Student: What surface does the binder cover on this target, a DUF4101 domain-containing protein from Okeania?

The target sequence, possibly a single domain, is: MVPVNDAPRLIGFSNADSSILTSESAVKVVRDWLEIKGEVLGSPPNRQLLSEYTVGAYYDKTWGTIDWLIKNRAYYTYDKPSVELVGNFQLSGKLATIDVQVYEFTTLHYIAGGTYPEPSSGIYRFTLEFSNGKWKIAKTTRLD

The starting minibinder, of 86 residues, is: DIVDLLKRVLERNGFVNATPLPPSDSGYYFFQVRDQDGDPKFLKVKLSSRDDYFEVEAYDEVDGITYRFRLDKETKEVTLVSVEKK

Backbone model:
């Protein structure tokens, strides 16, 4: 069965909501951030990219991490992250939450030399906020 | 051995993946950890011996927070004594 080709099947839905998000697209928001995070926390760091993907408490904490990295002449690199839906997607206006399993292989590098690998895995609740036309990471909470 | 001890103290008290970092001040130990939110923290740690316990003071320069723990020398129990923000 091929669905009809337009909005009549959605009669009764508002089409003015530019902040619509699904569990699948929420996972993509998280994955996109984790894939760009190495450019934000790398050498050199990139605060412009930070502001494009994050807001609120998460933005503030990550800004502080960048400050520490610069002061200590250090940077992070990341192996390809893995993000899998766990569940509990909730959307209310411009805020959303989703629980995901995250695997990261994070390495701290000192410019003077030395590397400090940290493989990690965990279940996280990501709070997403719609801001400036885009869903961004506002907060994370470790659940496990 | 001291590094391993401190790693266990931190990981028993709400920090995750305590990773030793190179020393930058004499008499201190340095760690990268993850907090409850999964965010990195960088702790400057001092260990002091008392009669019945070790006192462990961990300082987070980014957030200005000092954590103090006691590690009982006999039972090996770790107690969070205080959390102070400057």
């Amino acid at each position: 069965m091929v669905p009809v080709n337009d909005a009549p099947r959605l009669i009764g839905f508002s089409n003015a909501d530019s902040s619509i998000l699904t569990s699948e697209s929420a996972v993509k928001v998280v994955r996109d951030w984790l894939e760009i995070k190495g450019e934000v926390l790398g050498s050199p760091p990139n605060r412009q990219l930070l502001s494009e993907y994050t807001v609120g408490a998460y933005y503030d904490k990550t800004w502080g991490t960048i400050d520490w990295l610069i002061k200590n002449r250090a940077y992070y690199t990341y192996d390809k992250p893995s993000v899998e839906l766990v569940g509990n997607f909730q959307l209310s206006g411009k805020l959303a939450t989703i629980d995901v399993q995250v695997y990261e292989f994070t390495t701290l590098h000192y410019i003077a030399g030395g590397t400090y690998p940290e493989p990690s895995s965990g279940i996280y609740r990501f709070t997403l906020e719609f801001s400036n036309g885009k869903w961004k990471i506002a907060k994370t909470t470790r659940l496990d | 051995d001291i590094v391993d001890l401190l790693k266990r103290v931190l990981e028993r008290n709400g920090f995750v993946n305590a990773t030793p970092l190179p020393p930058s001040d004499s008499g201190y130990y340095f760690f990268q950890v993850r907090d409850q939110d999964g965010d990195p923290k960088f702790l400057k740690v001092k260990l002091s011996s008392r009669d019945d316990y070790f006192e462990v003071e961990a300082y987070d320069e980014v957030d200005g927070i000092t954590y103090r723990f006691r590690l009982d020398k006999e039972t090996k129990e770790v107690t969070l004594v205080s959390v102070e923000k400057k």

Tutor: It covers a patch of helices and strands, where tyrosines, a tryptophan and a leucine lie alongside lysine, arginine and glutamate side chains. All the structures and outcomes we discuss come from computation, with no laboratory measurement behind them.

Student: What does p.Arg34Val/p.Asp37Asn do to the binder?

Tutor: It ranks far worse than the starting design, our template until something beats it. In the template, binder Arg34 on the first strand forms a salt bridge with target Glu118, and binder loop residue Asp37 forms one with target Lys61. The candidate has no reliable placement, plausibly because both charges are gone.

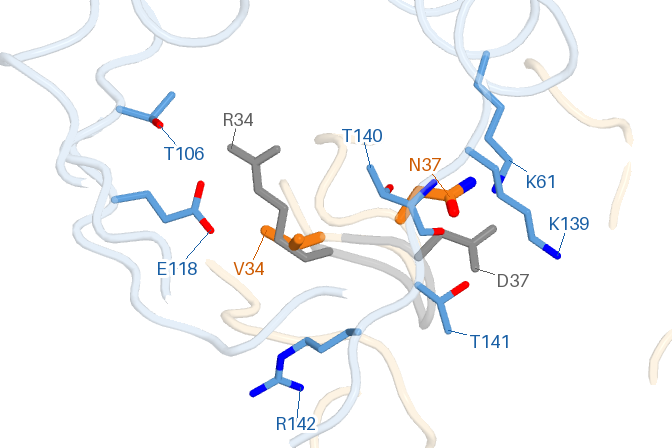
Binder p.Arg34Val/p.Asp37Asn overlaid on the template's pose near target Lys61 and Glu118, with old side chains gray, new ones orange and target residues blue. Only one of the repeated predictions is pictured each time, with dashes for its possible hydrogen bonds; a bond that most other predictions lack is treated as absent in the text.

Student: How about p.Asn17Ser/p.Glu61Pro/p.Val62Ile/p.Arg68Ile?

Tutor: This is predicted to bind far more weakly, and its position is uncertain. In the template's loops, Asn17 hydrogen-bonds to target Glu118, Glu61 pairs with target Lys71, and Val62 rests on target Gly64 and Trp68. Proline might distort its loop, but no mutation is isolated here.

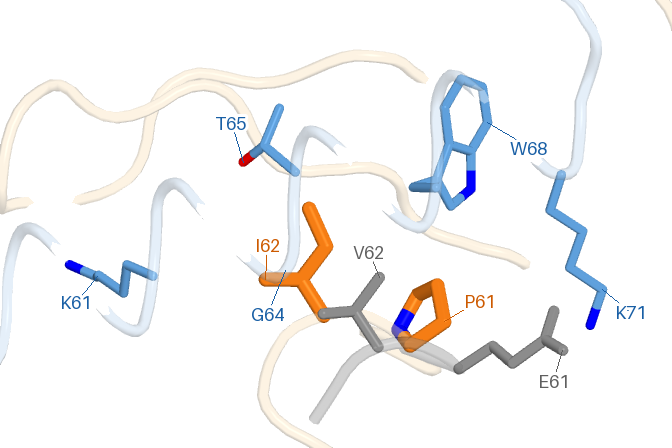
Binder p.Glu61Pro/p.Val62Ile with target Gly64, Trp68 and Lys71.

Student: And p.Gly38Thr/p.Pro40Leu, in the second strand?

Tutor: It ranks about the same, so the template stays. Both original residues only graze the target. Binder Thr38 now hydrogen-bonds to target Thr140, and binder Leu40 lies against target Tyr76, Thr106 and Glu118. Losses elsewhere, including the hydrogen bond from binder Gln32 to target Glu118, may offset those gains.

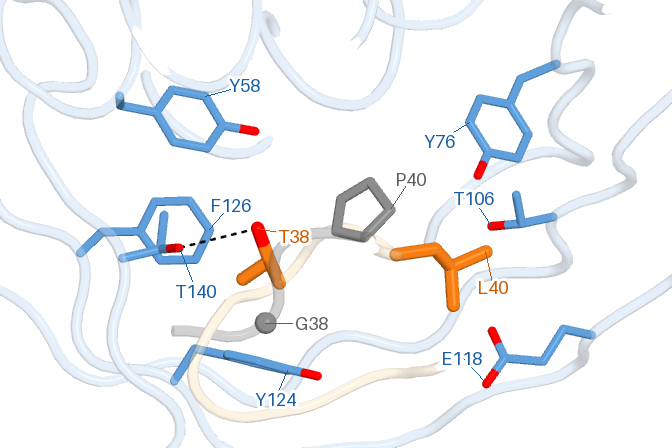
Binder p.Gly38Thr/p.Pro40Leu with target Tyr76, Tyr124 and Thr140.

Student: What happens with p.Val16Ile/p.Asp35Lys/p.Gly38Tyr/p.Val62Ala?

Tutor: The set is computed to be highly unfavorable, with no dependable binding arrangement. Binder Asp35, on the first strand, pairs with target Lys61 in the template, so lysine could turn attraction into repulsion. A bulky tyrosine replacing binder Gly38 might also crowd the interface.

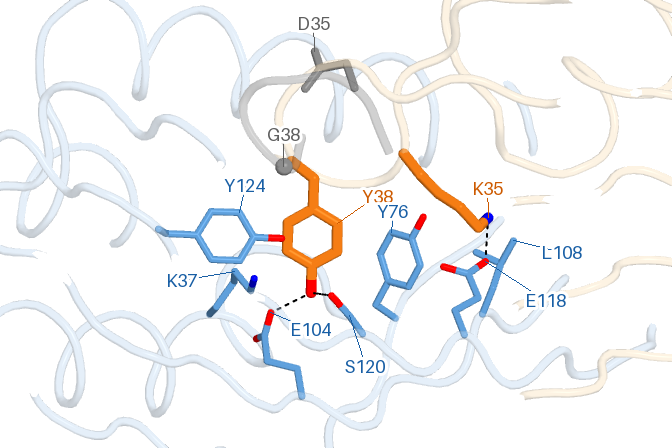
Binder p.Asp35Lys/p.Gly38Tyr with target Glu104, Glu118 and Tyr124.

Student: Where does p.Ser26Pro/p.Gln32Asp/p.Pro40Ile/p.Val62Ile land?

Tutor: It ranks far worse and cannot be placed with confidence. The template's Gln32, on the first strand, hydrogen-bonds to target Tyr76 and Glu118. Aspartate is shorter and would bring a negative charge toward that glutamate, one possible cause among these mutations.

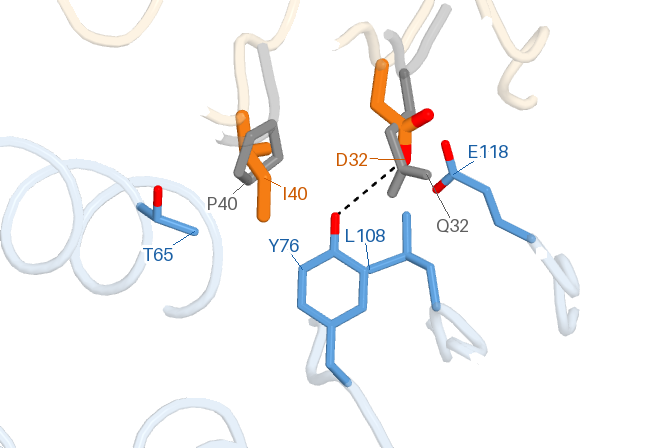
Binder p.Gln32Asp/p.Pro40Ile with target Tyr76 and Glu118.

Student: What about the loop mutations p.Pro20Glu/p.Glu61Arg?

Tutor: That is expected to be a much weaker binder, with no clear orientation. Arginine would put a like charge where binder Glu61 pairs with target Lys71. Binder Pro20 only brushes target Tyr116, but its rigid ring may help shape the loop.

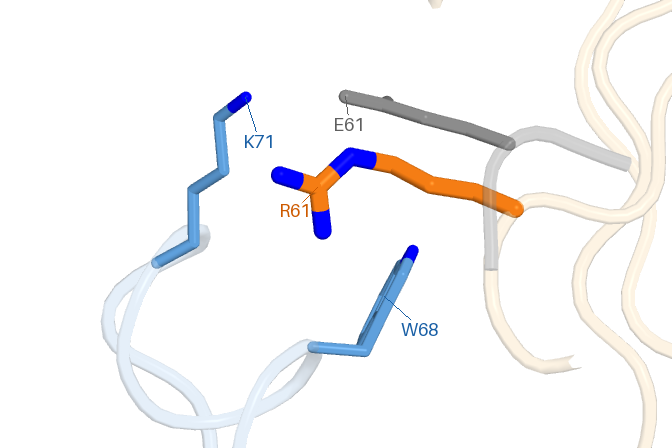
Binder p.Glu61Arg with target Trp68 and Lys71.

Student: How does p.Val16Ser/p.Phe30Leu/p.Pro40Ile/p.Glu61Ile fare?

Tutor: It is predicted to bind more tightly and becomes the template. Binder position 61 trades its salt bridge with target Lys71 for packing against target Trp68, whose broad ring suits a nonpolar neighbor. Binder Ser16 hydrogen-bonds to target Arg142, where valine simply leans against it, while binder Leu30 and Ile40 make only glancing contact. The new interactions may explain the gain, though no single mutation can take the credit.

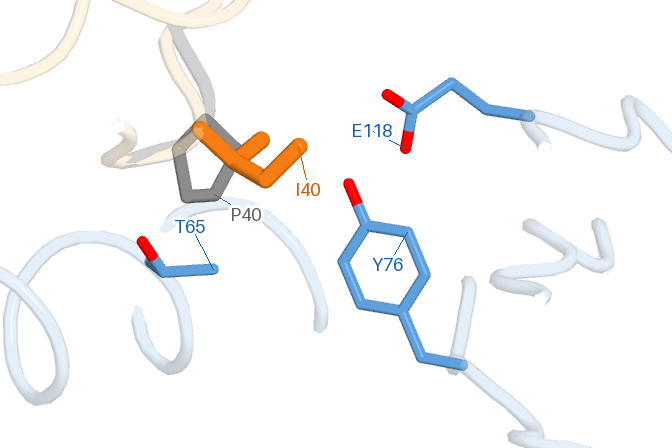
Binder p.Pro40Ile with target Thr65, Tyr76 and Glu118.

Student: What does p.Lys46Arg/p.Asp52Glu do?

Tutor: It is computed to be roughly neutral and is not kept. Binder position 46, in the second strand, and position 52, in a loop, retain their charges and lack any persistent target contact before or after.

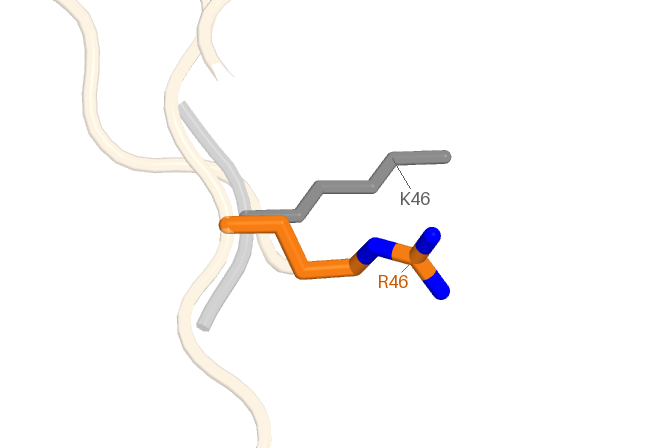
Binder p.Lys46Arg, with no target residue near enough to draw.

Student: And p.Arg34Glu/p.Asp39Glu/p.Ile40Leu/p.Lys41Ser?

Tutor: This candidate ranks far worse, and no trustworthy complex emerges. In the template, binder Arg34 bridges to target Glu104 and Glu118 and hydrogen-bonds to target Thr106. Glutamate there would probably be repelled. Lengthening binder Asp39 may also disturb its salt bridge with target Lys61.

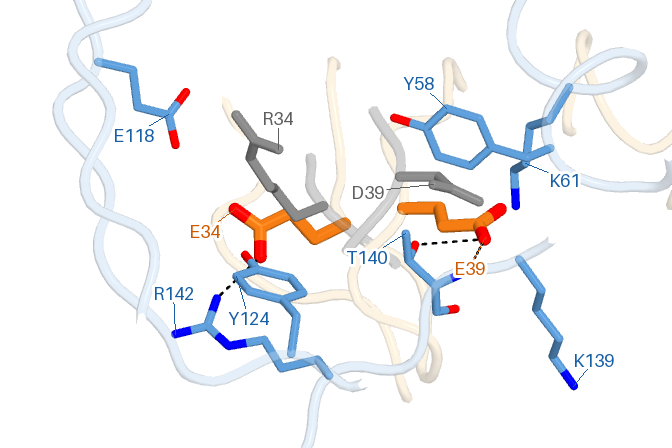
Binder p.Arg34Glu/p.Asp39Glu with target Lys61, Glu118 and Arg142.

Student: How about p.Leu5Ile/p.Lys41Thr?

Tutor: The pair is computed to be favorable and is carried into the template. Binder Lys41, on the second strand, sits close to target Lys61, and neutral threonine plausibly relieves that repulsion. Neither Thr41 nor Ile5, in the binder's first helix, holds a steady contact, and their effects are not separated. Elsewhere, binder Asp37 gains a backbone hydrogen bond with target Arg142, and binder Ile40 settles against target Tyr76.

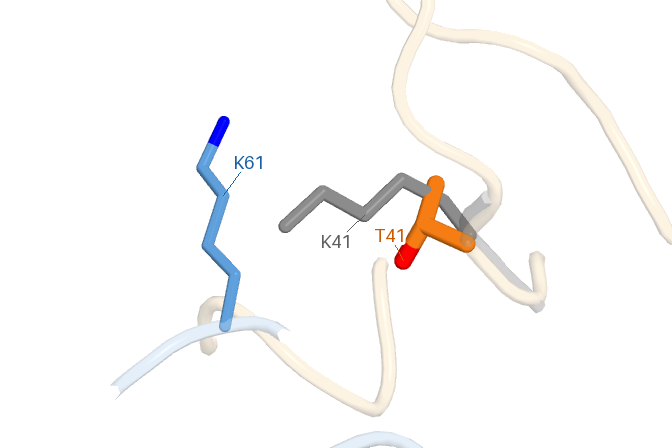
Binder p.Lys41Thr with target Lys61.

Student: What comes of p.Pro22Leu/p.Asp37Tyr/p.Ile40Pro/p.Phe42Leu?

Tutor: It is predicted to bind far more weakly, with its placement unresolved. Several contacts with aromatic rings are at stake: binder Pro22 against target Tyr110 and Tyr116, binder Ile40 against target Tyr76, and binder Phe42 against target Trp68 and Tyr76. Reshaping them together may spoil the fit even though the replacements remain nonpolar.

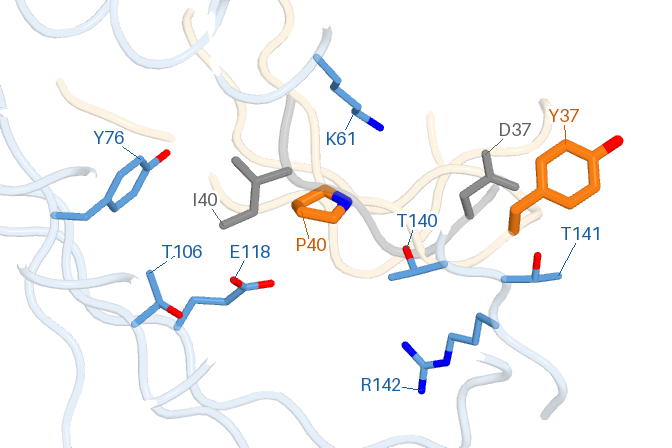
Binder p.Asp37Tyr/p.Ile40Pro with target Tyr76, Thr140 and Arg142.

Student: And p.Asn17Asp/p.Arg34Gln/p.Phe42His/p.Asp63Gln?

Tutor: That ranks far worse, without a convincing bound structure. The glutamines remove the charges that link binder Arg34 to target Glu104 and Glu118, and binder loop residue Asp63 to target Lys61. Binder Asp17 would also put an acid beside target Glu118, so poorer charge matching is a likely contributor.

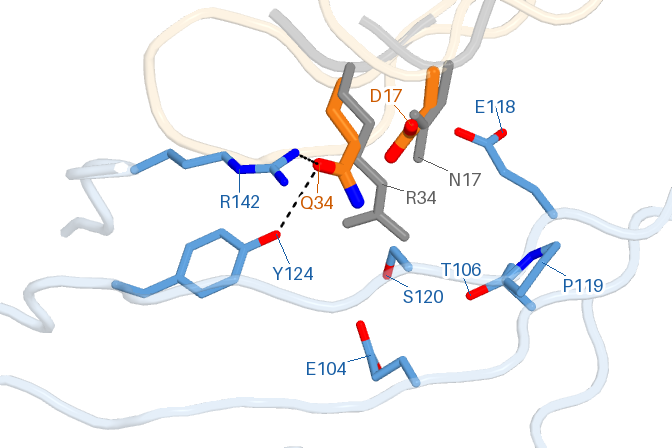
Binder p.Asn17Asp/p.Arg34Gln with target Glu104 and Glu118.

Student: What is the result for p.Ser16Lys/p.Asn17Leu/p.Leu30Tyr/p.Ile61Leu?

Tutor: It is expected to be a far weaker binder. Binder Lys16 hydrogen-bonds to the backbone of target Asp144 but brings positive charge near target Arg142. Binder Leu17 still touches target Glu118 but cannot supply asparagine's hydrogen bond. Both could be costly. Binder Tyr30 has no lasting contact, while binder Leu61 stays against target Trp68.

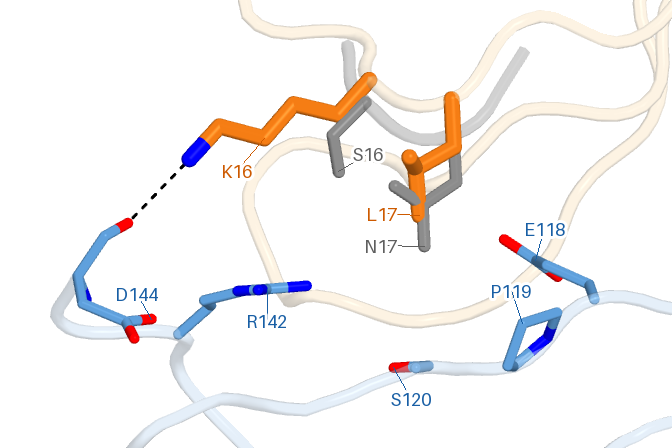
Binder p.Ser16Lys/p.Asn17Leu with target Glu118, Arg142 and Asp144.

Student: How does p.Leu21Ile/p.Gln32Ala/p.Asp37Ile/p.Phe42Ile compare?

Tutor: It is computed to be strongly unfavorable, and its contacts are too uncertain to read. Alanine cannot reproduce the hydrogen bond from binder Gln32 to target Tyr76, and isoleucine lacks the ring that binder Phe42 lays against target Trp68 and Tyr76. Either loss may matter.

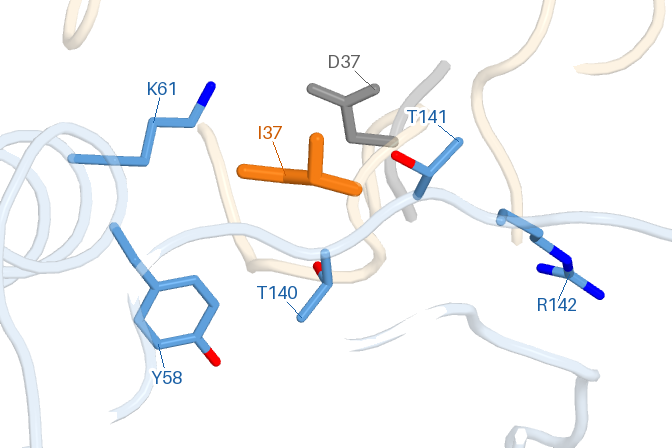
Binder p.Asp37Ile with target Lys61, Thr140 and Arg142.

Student: What about p.Ser16Asp/p.Asn17Leu/p.Gln36Tyr/p.Gly38Tyr?

Tutor: It ranks far worse and finds no reliable position. Binder Ser16, Gln36 and Gly38 all skim target Arg142 in the template. The tyrosines may be too large for that space, and leucine again removes the amide with which binder Asn17 bonds to target Glu118.

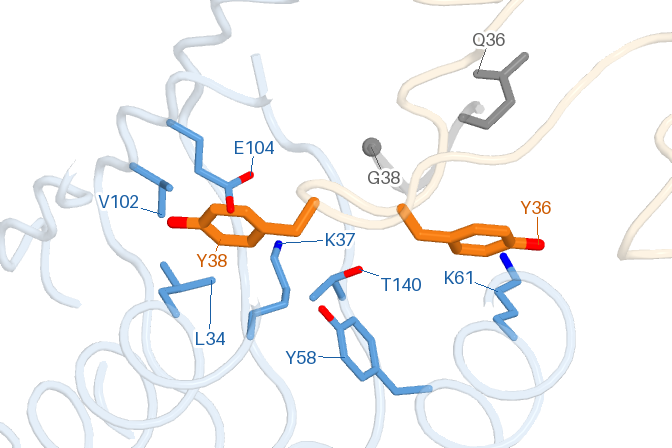
Binder p.Gln36Tyr/p.Gly38Tyr overlaid on the template's pose, with target Lys37, Tyr58 and Thr140.

Student: And the loop pair p.Asn17Ala/p.Leu21Ile?

Tutor: This candidate is predicted to bind more weakly. Binder Ile21 keeps leucine's partners, target Trp68, Leu108 and Tyr116. Binder Ala17 touches target Glu118 without hydrogen bonding, and the backbone bond between binder Asp37 and target Arg142 disappears. The missing bonds offer an explanation, though isoleucine's different branching could contribute.

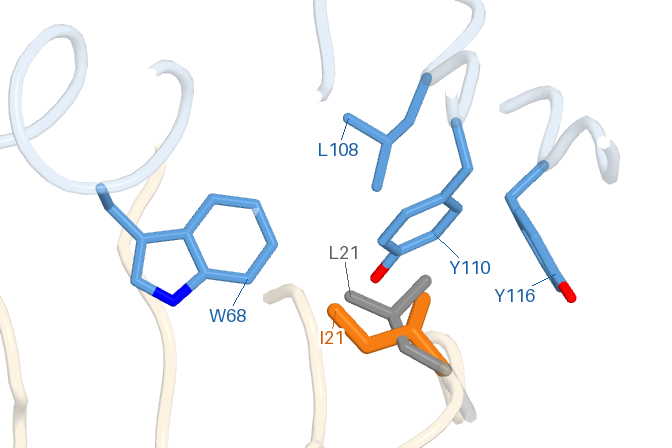
Binder p.Leu21Ile with target Trp68, Leu108 and Tyr116.

Student: What happens with p.Leu21Val/p.Leu30Arg/p.Gln36Asn/p.Ile61Val?

Tutor: The combination is computed to be unfavorable. Binder Val21 reaches target Tyr116 but no longer target Trp68 or Leu108, suggesting that it is too short to span this nonpolar patch. Binder Val61 still meets target Trp68, and binder Arg30 and Asn36 remain peripheral.

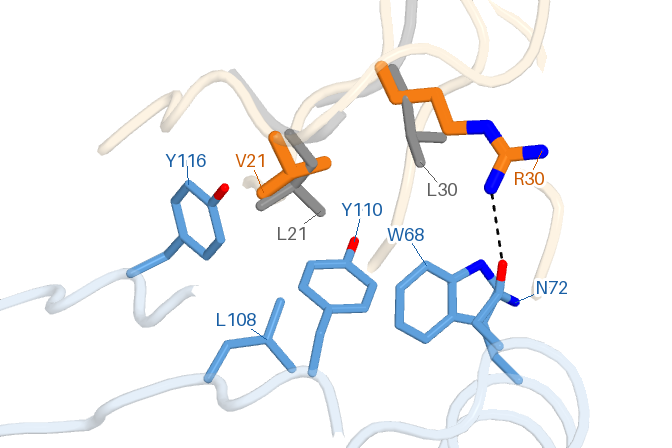
Binder p.Leu21Val/p.Leu30Arg with target Trp68, Asn72, Leu108 and Tyr116.

Student: How about p.Phe42Asn/p.Val62Thr?

Tutor: It is expected to be a much weaker binder. On the binder's second strand, Asn42 keeps contact with target Trp68 but loses target Tyr76, and binder Gln32 and Ile40 also stop packing against that tyrosine. Binder Thr62 retains valine's contacts, although neighboring Asp63 loses its salt bridge to target Lys61. The pattern suggests that the phenyl ring supports a whole cluster of contacts, without ruling out an effect of threonine.

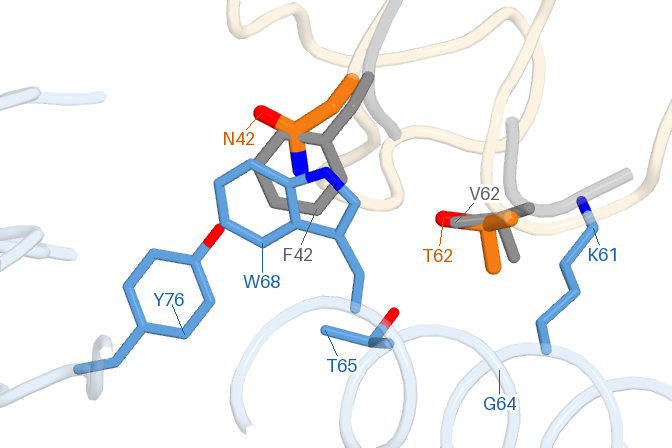
Binder p.Phe42Asn/p.Val62Thr with target Lys61, Trp68 and Tyr76.

Student: Where does p.Asn17Leu/p.Gln32Met/p.Asp39Ala/p.Ile61Leu stand?

Tutor: It ranks worse. Binder Met32 spreads across target Tyr76, Leu108, Tyr116 and Glu118, but hydrogen bonds vanish from binder positions 17, 32 and 39 to target Glu118, Tyr76 and Thr140, respectively. Binder Leu61 hardly reaches target Trp68. The extra packing, and new backbone bonds to target Thr140, apparently fail to compensate.

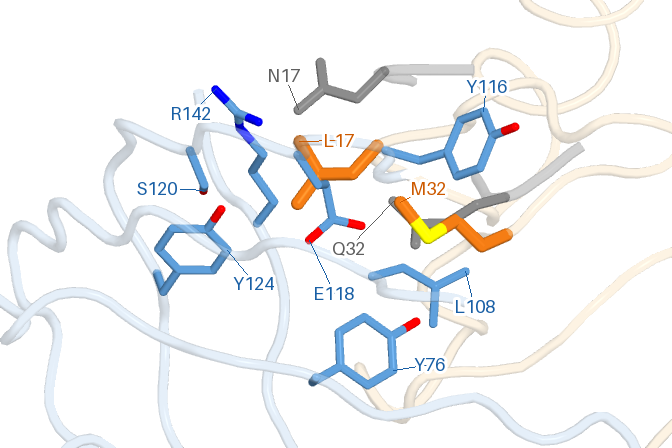
Binder p.Asn17Leu/p.Gln32Met with target Tyr76, Leu108, Glu118 and Ser120.

Student: Which design is best overall?

Tutor: The template carrying p.Leu5Ile/p.Val16Ser/p.Phe30Leu/p.Pro40Ile/p.Lys41Thr/p.Glu61Ile. It ranks far better than the start, and its interface is predicted with confidence.

Its sequence is: DIVDILKRVLERNGFSNATPLPPSDSGYYLFQVRDQDGDITFLKVKLSSRDDYFEVEAYDIVDGITYRFRLDKETKEVTLVSVEKK

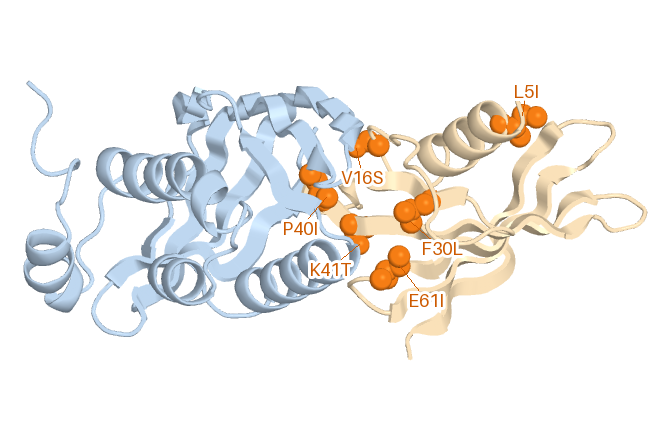
The whole final complex, with the target pale blue, the binder pale orange and side chains that differ from the start as orange spheres.

Student: So what does this target want from a binder?

Tutor: The predictions favor nonpolar cover for its aromatic patch: binder Phe42 against target Trp68 and Tyr76, supported by binder Ile40 and Ile61, with binder Leu21 and Pro22 over target Leu108, Tyr110 and Tyr116. They also favor matched polar partners. Binder Arg34 supplies positive charge to target Glu104 and Glu118, binder Asp35 and Asp63 supply negative charge to target Lys61, and the amides of binder Asn17 and Gln32 bond to target Glu118 and Tyr76. Binder Asp37 and Asp39 add hydrogen bonds around target Thr140.

Because the mutations come in groups, each preference is an inference. Taken together, the predictions argue against positive charges near target Lys61 or Arg142, acids near target Glu118, smaller side chains at binder positions 21 and 42, tyrosine at binder position 38, and trading the binder's hydrogen-bonding amides for nonpolar bulk.